# Substitutions in a minibinder against a tRNA methyltransferase

The target was a tRNA (guanine-N(7)-)-methyltransferase from Opitutaceae, and the binder was a 70-residue helical miniprotein.

Target sequence: MPPPIEDARAIIANRAAELRAQLAAVPESWTDAVARGGGATLEIGCGHGHFIAAYAQAQPEVPCLAIDILAERLARAQKKLDRAGLRNAVLLRSEARLLLDNLPDWLRLRRVFVLFPDPWPKRRHHKNRLLQPDFLSALARHCVPEARLHFRTDHAPYFAEVQALLHEHPDWVLLDDAPWPFEHETVFQNRAATGYQSCSAQKRRSG

Starting binder: MTFKELKNKLEETAKKMIKEGSSEDDAQDAIMDVFEKLGYDPKEHFLAILFDFKDSDVLKFLKNHLGFYI

Predicted starting complex, target first:
């Protein structure tokens, strides 16, 4: 099926160029905050922005980056940030791998949140899950030393798989009993009623 | 086959699944079968599909059943 692939590649290349242009246009104050703080916080799959807005409000000195693939979700998230007067969060329309492939060298990640990603419950579809060994490797390359990855899900089999992947991964150390870095009471309370599990990992420091 | 033809096939499949009230698992299977039958790499082409869909009901259906946070 060569012809459809070439059409899609051109579309993807245009989106990548737009993403790079958006990243080049972020305010200097945001870029300075990344340098000053030793990296940015990333949320993959921010939805309507409930988590990232609460996080950015509680952490006003931390530069935050959040992505989602749906423009309508990001528009609502942006309105939430604007209403709260938050200037430390940048929202981009992107899939996670496309973002990583197009991050400028100066934009390193110190903290990454992956909250309730799609579990793809059937085994034939597990290759579509976000948290895979190669994704974890790509993510680590864009992280500062000792950066942290935070994962939360209500799908117990996926949680067990991710723990196993992190335990065996050369770039990540699964953390035992580390406190969860930030609770948003409303979101936590709703998920407690349905049950969920959380884990964190830290990027290995060489040496 | 063109990217437009792929999009049309996915829309036909999504509309059929919506009309039939198909379960999420059956919808995921049917949609992934379209990609596989046409020889596309689902990860490589999901970005193009997601960014360029204009029918929001079909895009929402595909998103809900394809797990677009892969």
């Amino acid at each position: 099926m060569p012809p459809p692939i070439e059409d899609a590649r051109a579309i993807i290349a245009n989106r990548a160029a737009e993403l790079r242009a958006q990243l080049a246009a972020v305010p200097e104050s945001w870029t300075d905050a990344v340098a000053r703080g030793g990296g940015a916080t990333l949320e993959i799959g921010c939805g309507h922005g409930h988590f990232i807005a609460a996080y950015a409000q509680a952490q006003p000195e931390v530069p935050c980056l959040a992505i989602d693939i749906l423009a309508e979700r990001l528009a609502r998230a942006q309105k939430k940030l604007d209403r709260a007067g938050l200037r430390n969060a940048v929202l981009l329309r992107s899939e996670a791998r496309l973002l990583l492939d197009n991050l400028p060298d100066w934009l390193r990640l110190r903290r990454v949140f992956v909250l309730f990603p799609d579990p793809w419950p059937k085994r034939r579809h597990h290759k579509n899950r976000l948290l895979q060994p190669d994704f974890l490797s790509a993510l680590a390359r864009h992280c500062v030393p000792e950066a942290r990855l935070h994962f939360r899900t209500d799908h117990a089999p996926y949680f067990a798989e991710v723990q196993a992947l992190l335990h065996e991964h050369p770039d990540w150390v699964l953390l035992d009993d580390a406190p969860w870095p930030f609770e948003h009471e409303t979101v936590f309370q709703n998920r407690a009623a349905t049950g969920y599990q959380s884990c964190s990992a830290q990027k290995r420091r060489s040496g | 086959m063109t990217f437009k033809e792929l999009k049309n096939k996915l829309e036909e499949t999504a509309k059929k699944m919506i009309k039939e009230g198909s379960s999420e698992d059956d919808a995921q299977d049917a949609i992934m079968d379209v990609f596989e039958k046409l020889g596309y790499d689902p990860k490589e082409h999901f970005l193009a599909i997601l960014f360029d869909f204009k029918d929001s009901d079909v895009l929402k259906f595909l998103k809900n059943h394809l797990g677009f946070y892969i």

The binder's Phe3, His45 and Ala48 lay against the target's N-terminal helix, while its Phe51 sat among the target's Arg15, Arg93, Ser94 and Leu98. Acidic residues on the binder's second helix paired with the target's Lys122 and Arg124, and its fourth helix reached the target's Leu70 and Trp120.

All structures and binding outcomes here are computational predictions, and none was measured. Each round was compared with the reference, the best design up to that point.

## Round 1: F3W/M32F/F51Q/I70R

F3W/M32F/F51Q/I70R was expected to hurt binding severely. The variant could not be placed reliably on the target, so its contacts are unknown. Exchanging the binder's well-packed Phe51 for polar glutamine may have been costly, as may enlarging its Phe3, but the effects could not be separated.

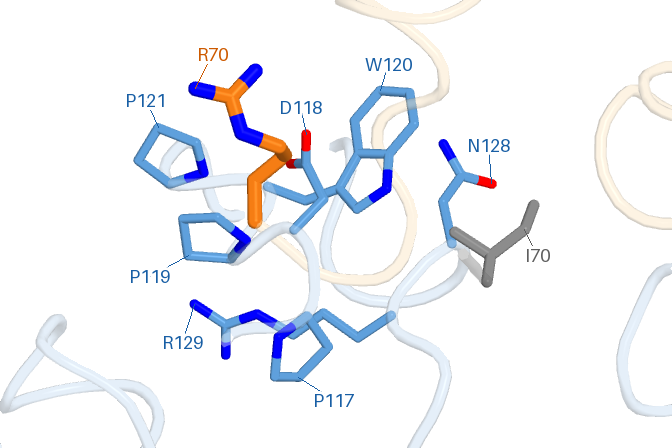
I70R near the target's Asp118, Trp120 and Asn128, with the variant laid onto the earlier pose (old side chain gray, new orange, target blue). In every panel, a dashed line is a polar contact in that particular model; a bond that most other predictions lack is treated as absent in the text.

## Round 2: H45F/F53I

The next pair, H45F/F53I, was expected to help and became the reference. The binder's His45 had rested on the target's Ile5 and Ala8; in a shifted pose, Phe45 also reached Pro4. A more hydrophobic ring plausibly suited this nonpolar patch. Binder position 53 made no consistent target contact before or after, though an indirect contribution remained possible.

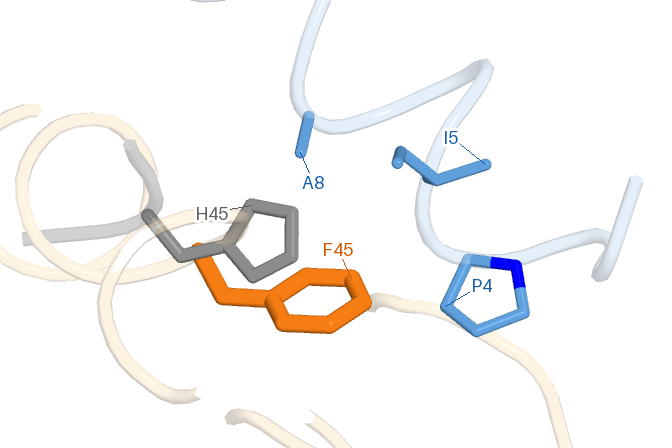
H45F beside the target's Pro4, Ile5 and Ala8.

## Round 3: Y40Q/E44P

Y40Q/E44P was expected to hurt and was discarded. The binder's Tyr40 had covered the target's Pro4, whereas Gln40 only grazed Pro2 and Pro3. Pro44, in the binder's third helix, still met the target's Ile5, but the binder's Phe3 and Phe45 both lost the target's Pro4. Looser packing around that residue was a likely cost.

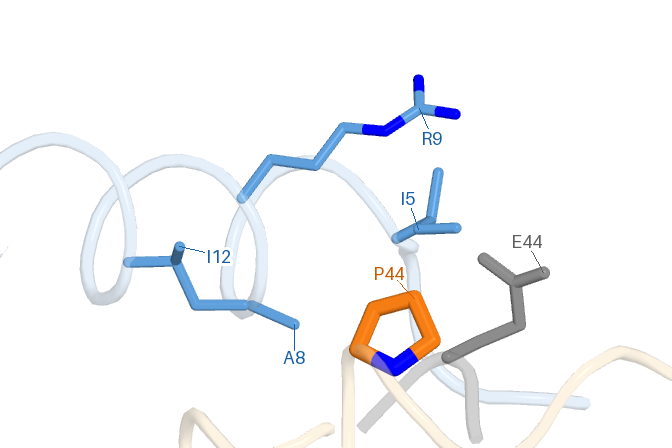
E44P near the target's Ile5, Ala8, Arg9 and Ile12.

## Round 4: M32Q/E44D/L47I/F51L

With M32Q/E44D/L47I/F51L, a large loss of binding was expected. The binder's Asp44 and Ile47 kept their predecessors' contacts, and its Gln32 leaned more on the target's His125. Leu51, however, gave up the phenyl ring's packing with the target's Ile12, Arg93, Ser94 and Leu98, despite gaining Ile11 and a backbone hydrogen bond to Arg93. Leucine probably filled this pocket less well.

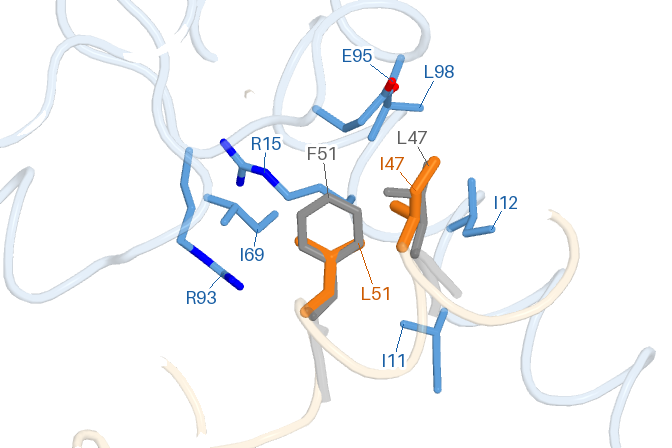
F51L and L47I among the target's Ile12, Arg15, Ile69, Arg93 and Leu98.

## Round 5: D25K/A48Y/K63L/L66V

D25K/A48Y/K63L/L66V was also expected to hurt. In the binder, D25K and K63L removed salt bridges to the target's Lys122 and Asp118, respectively, while Val66 settled against the target's Trp120. Ala48 had fitted against the target's Ala8, Ile11 and Ile12; bulky Tyr48 met Ile12 and Arg15 instead. The pose moved and the binder's Phe3 lost much of its packing, so both crowding and lost charge pairs may have contributed.

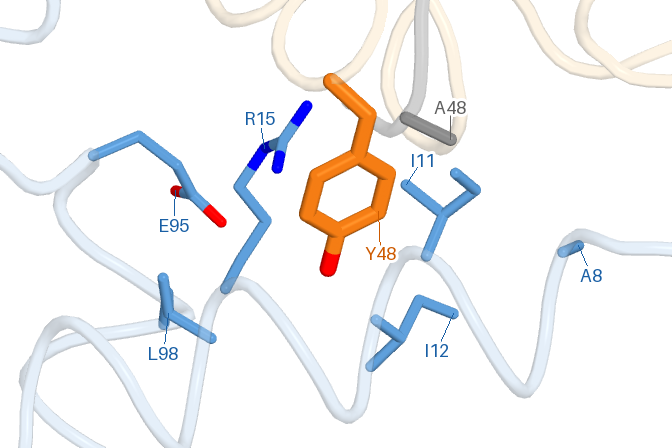
A48Y beside the target's Ala8, Ile11, Ile12 and Arg15.

## Round 6: F3Y/L50Q

Combining F3Y/L50Q was expected to weaken binding. The binder's Phe3 had spanned the target's Pro4, Asp7, Ala8 and Ile11, but in the altered pose Tyr3 retained only Ile11. The binder's Gln50 kept the backbone hydrogen bond to the target's Arg93 while losing leucine's contact with Ile69. Both substitutions added polarity where nonpolar packing seemed useful.

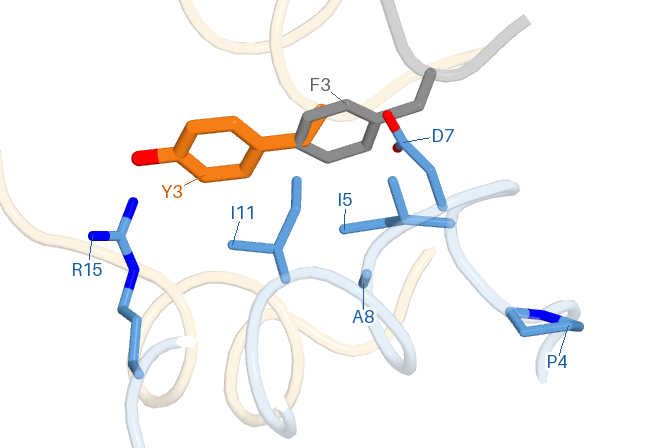
F3Y along the target's Pro4, Asp7, Ala8 and Ile11.

## Round 7: T2K/F51W

T2K/F51W was expected to hurt greatly, and no dependable complex emerged. The binder's Thr2 had been peripheral, which made the well-enclosed position 51 the likelier cause. Together with the glutamine and leucine variants, this suggested a pocket matched to phenylalanine's size and shape.

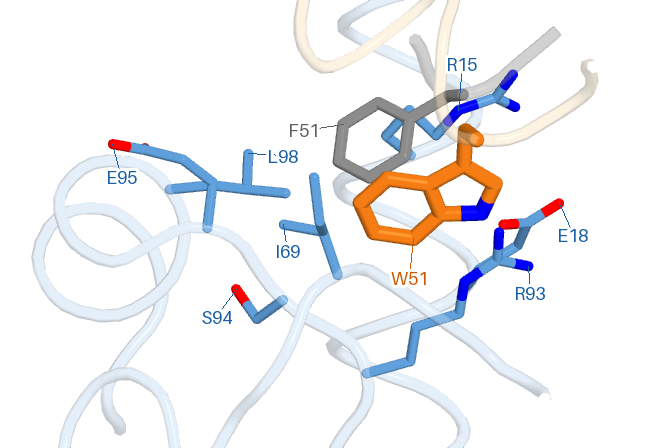
F51W with the target's Arg15, Ile69, Arg93 and Leu98.

## Round 8: F45A/K60R

For F45A/K60R, the expected harm was again large. Removing the binder's Phe45 ring left only a faint contact with the target's Ala8 and none with Pro4 or Ile5. New salt bridges, from the binder's Arg60 and Glu44 to the target's Glu72 and Arg9 respectively, apparently could not compensate.

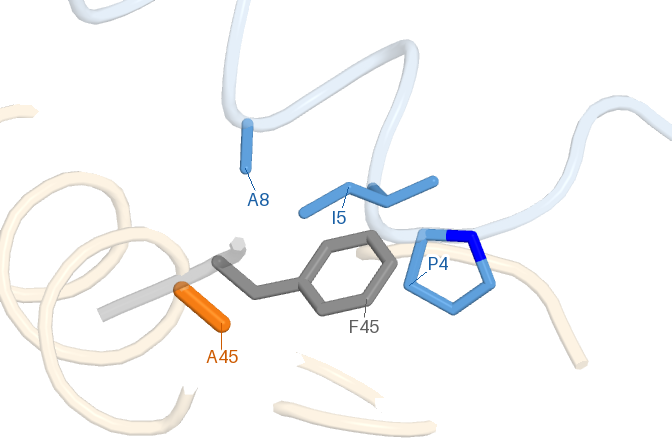
F45A facing the target's Pro4, Ile5 and Ala8.

## Round 9: M32E/L59I

M32E/L59I was expected to hurt. The binder's Met32 had only brushed the target's His125, and Glu32 had no lasting contact. Its Ile59 lay against the target's Leu70, as Leu59 had. These small differences did not explain the result.

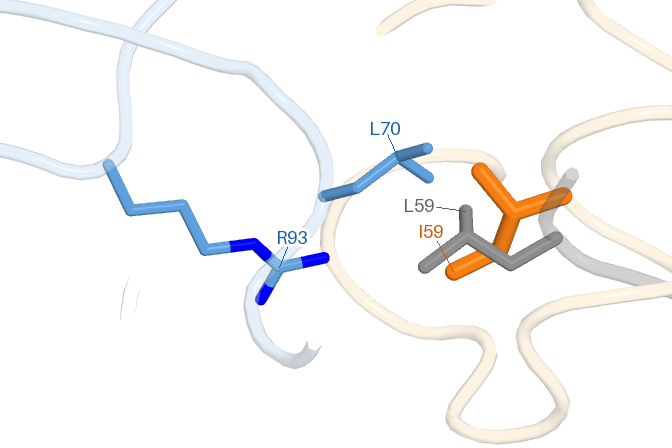
L59I near the target's Leu70 and Arg93.

## Round 10: T2V/G67L

The loop substitutions T2V/G67L were expected to reduce binding. Both old residues had been marginal, whereas the binder's Val2 and Leu67 now met the target's Asp7 and Asp118, respectively. However, the pose changed, and the binder's Leu59 and Lys63 came away from the target's Leu70 and Ile69. Nonpolar contacts with aspartates may have been a poor exchange.

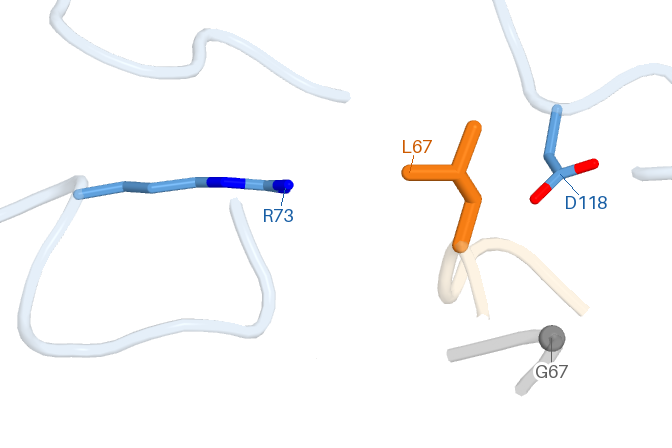
G67L near the target's Arg73 and Asp118, with the old binder laid onto the new pose.

## Round 11: M32L/A48L

M32L/A48L was expected to hurt substantially. The binder's Leu32 engaged the target's Trp120 and His125, but its Leu48 lost alanine's contact with Ala8, keeping Ile11 and Ile12. As with Tyr48, the binder shifted and its Phe3 left the target's Pro4, Asp7 and Ala8. The repetition suggested that larger residues at position 48 wedged the surfaces apart.

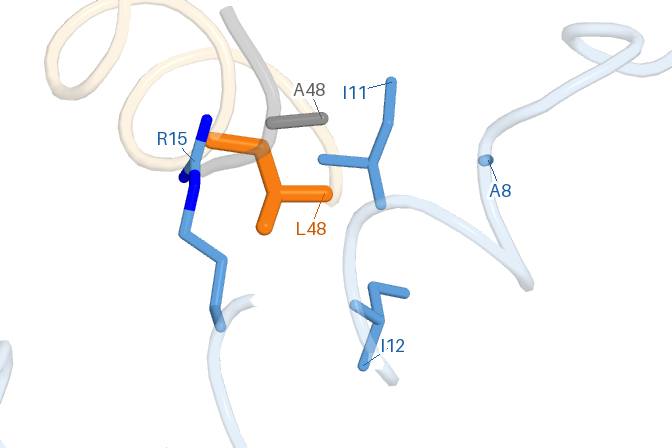
A48L against the target's Ala8, Ile11 and Ile12.

## Round 12: M1F/F3Y/E44D/I70K

M1F/F3Y/E44D/I70K was expected to impair binding. The binder's positions 1 and 70 remained at the fringe of the interface, and its Asp44 stayed on the target's Ile5. The one clear loss was the target's Pro4, which the binder's Tyr3 again failed to reach, though that need not explain the whole effect.

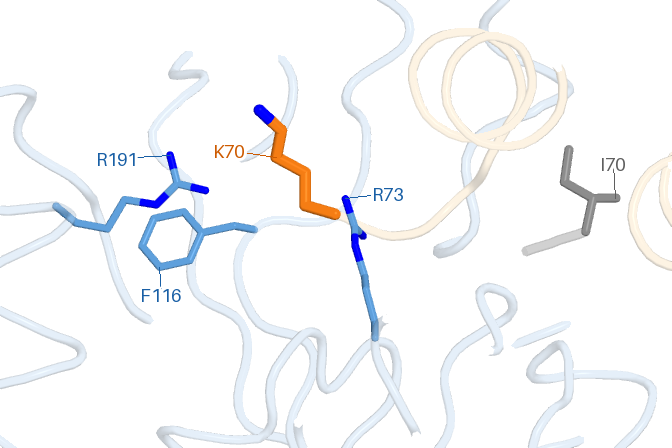
I70K near the target's Arg73, Phe116 and Arg191, with the old binder laid onto the new pose.

## Round 13: L66V/I70Q

L66V/I70Q was expected to help and was carried forward as the reference. The binder's terminal Ile70 had scarcely reached the target's Glu95; Gln70 rested on Leu130 and formed a backbone-to-backbone hydrogen bond with Ala96. The binder's Val66 sat more firmly on the target's Trp120 than leucine had, and its Asp33 regained a salt bridge to Arg124. Better anchoring of the binder's tail was a plausible explanation, although L66V had also appeared in the unfavorable round 5.

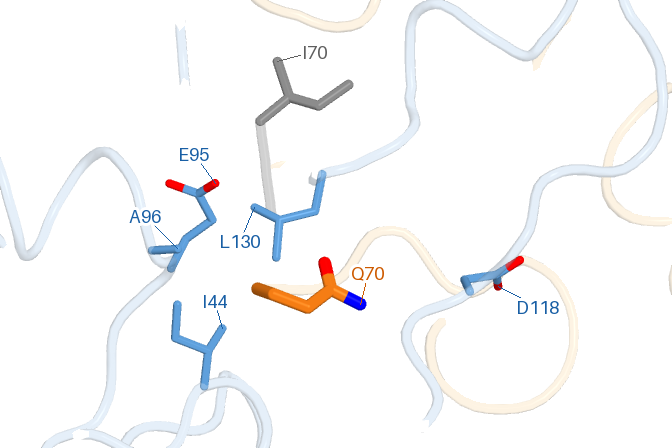
I70Q with the target's Ala96, Asp118 and Leu130, with the old binder laid onto the new pose.

## Round 14: T2S/Y40F/K60E/Y69P

T2S/Y40F/K60E/Y69P was expected to help, making it the new reference. The binder's Ser2 and Pro69 remained peripheral, and its Phe40 preserved ring packing on the target's Pro4. Charge reversal at binder position 60 exchanged a salt bridge with the target's Glu72 for one with Arg73. The binder's Phe68 and Gln70 both gained hydrogen bonds to the target's Asp118, perhaps because proline restrained the loop between them.

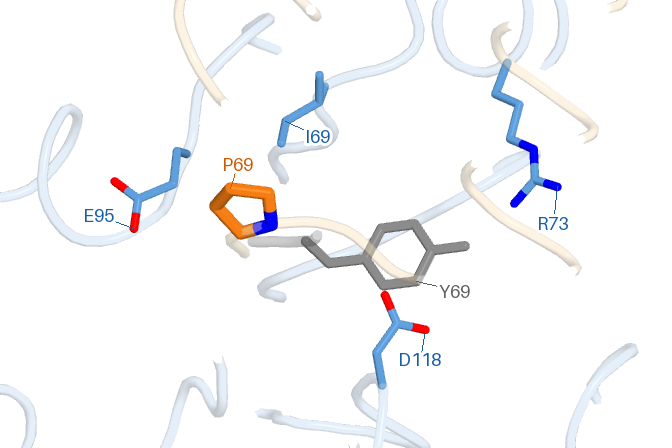
Y69P near the target's Ile69, Arg73, Glu95 and Asp118.

## Round 15: F45H/L59A/P69Y/Q70V

F45H/L59A/P69Y/Q70V was expected to hurt markedly and was not kept. The binder's His45 only skimmed the patch that phenylalanine had covered, and its Ala59 nearly lost the target's Leu70. Its Val70 moved to the target's Ile44 and Gly45, abandoning the hydrogen bonds with Ala96 and Asp118. Added packing by the binder's Tyr69 on the target's Ile69 and Glu95 seemed insufficient to offset these losses.

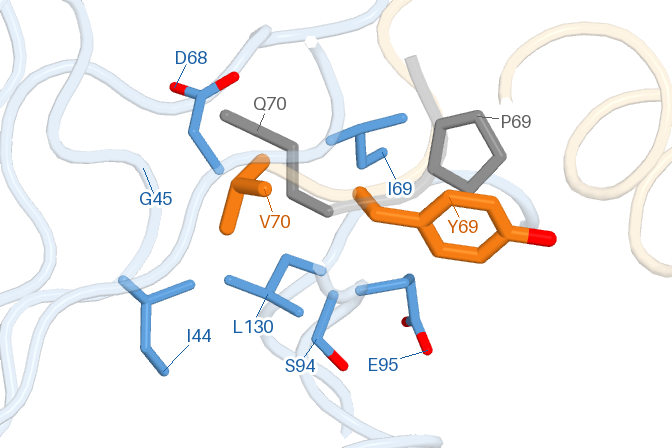
Q70V and P69Y near the target's Ile44, Gly45, Ile69 and Glu95.

## The final design

The best design came from round 14 and carried T2S/Y40F/H45F/F53I/K60E/L66V/Y69P/I70Q. Its interface was confidently modelled, and its expected binding was far better than that of the starting design.

Final binder: MSFKELKNKLEETAKKMIKEGSSEDDAQDAIMDVFEKLGFDPKEFFLAILFDIKDSDVLEFLKNHVGFPQ

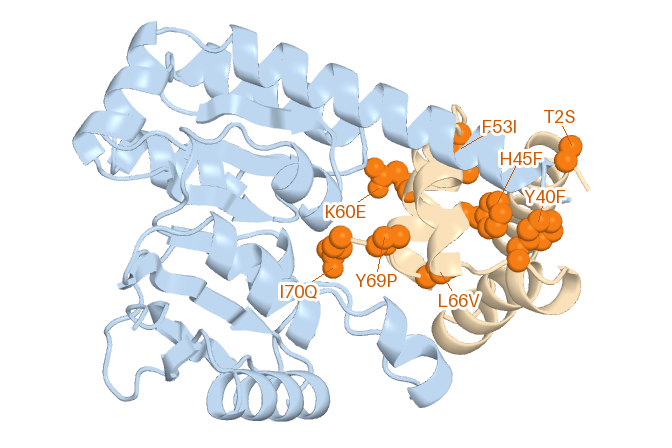
The final complex, with the target pale blue, the binder pale orange and side chains that differ from the start as orange spheres.

## What the target wants from a binder

Substitutions were always tested together, so preferences at single positions remain inferences. The predictions favored phenylalanine at binder positions 3 and 45, a ring at 40 and small alanine at 48, together covering the target's nonpolar N-terminal helix. They also favored the binder's Phe51 in the pocket formed by the target's Ile12, Arg15, Ile69, Arg93 and Leu98.

Elsewhere, the favored design set acidic binder residues 25, 29, 33 and 36 against the target's Lys122 and Arg124, and paired its Glu60 and Lys63 with the target's Arg73 and Asp118. Its Leu59 covered the target's Leu70, its Met32 and Val66 met Trp120, and its Pro69–Gln70 tail was hydrogen bonded to the target's Ala96 and Asp118.

The predictions disfavored variants that replaced the binder's Phe3, Phe45 or Phe51, enlarged its Ala48, or released the anchored tail. New contacts elsewhere did not rescue those variants.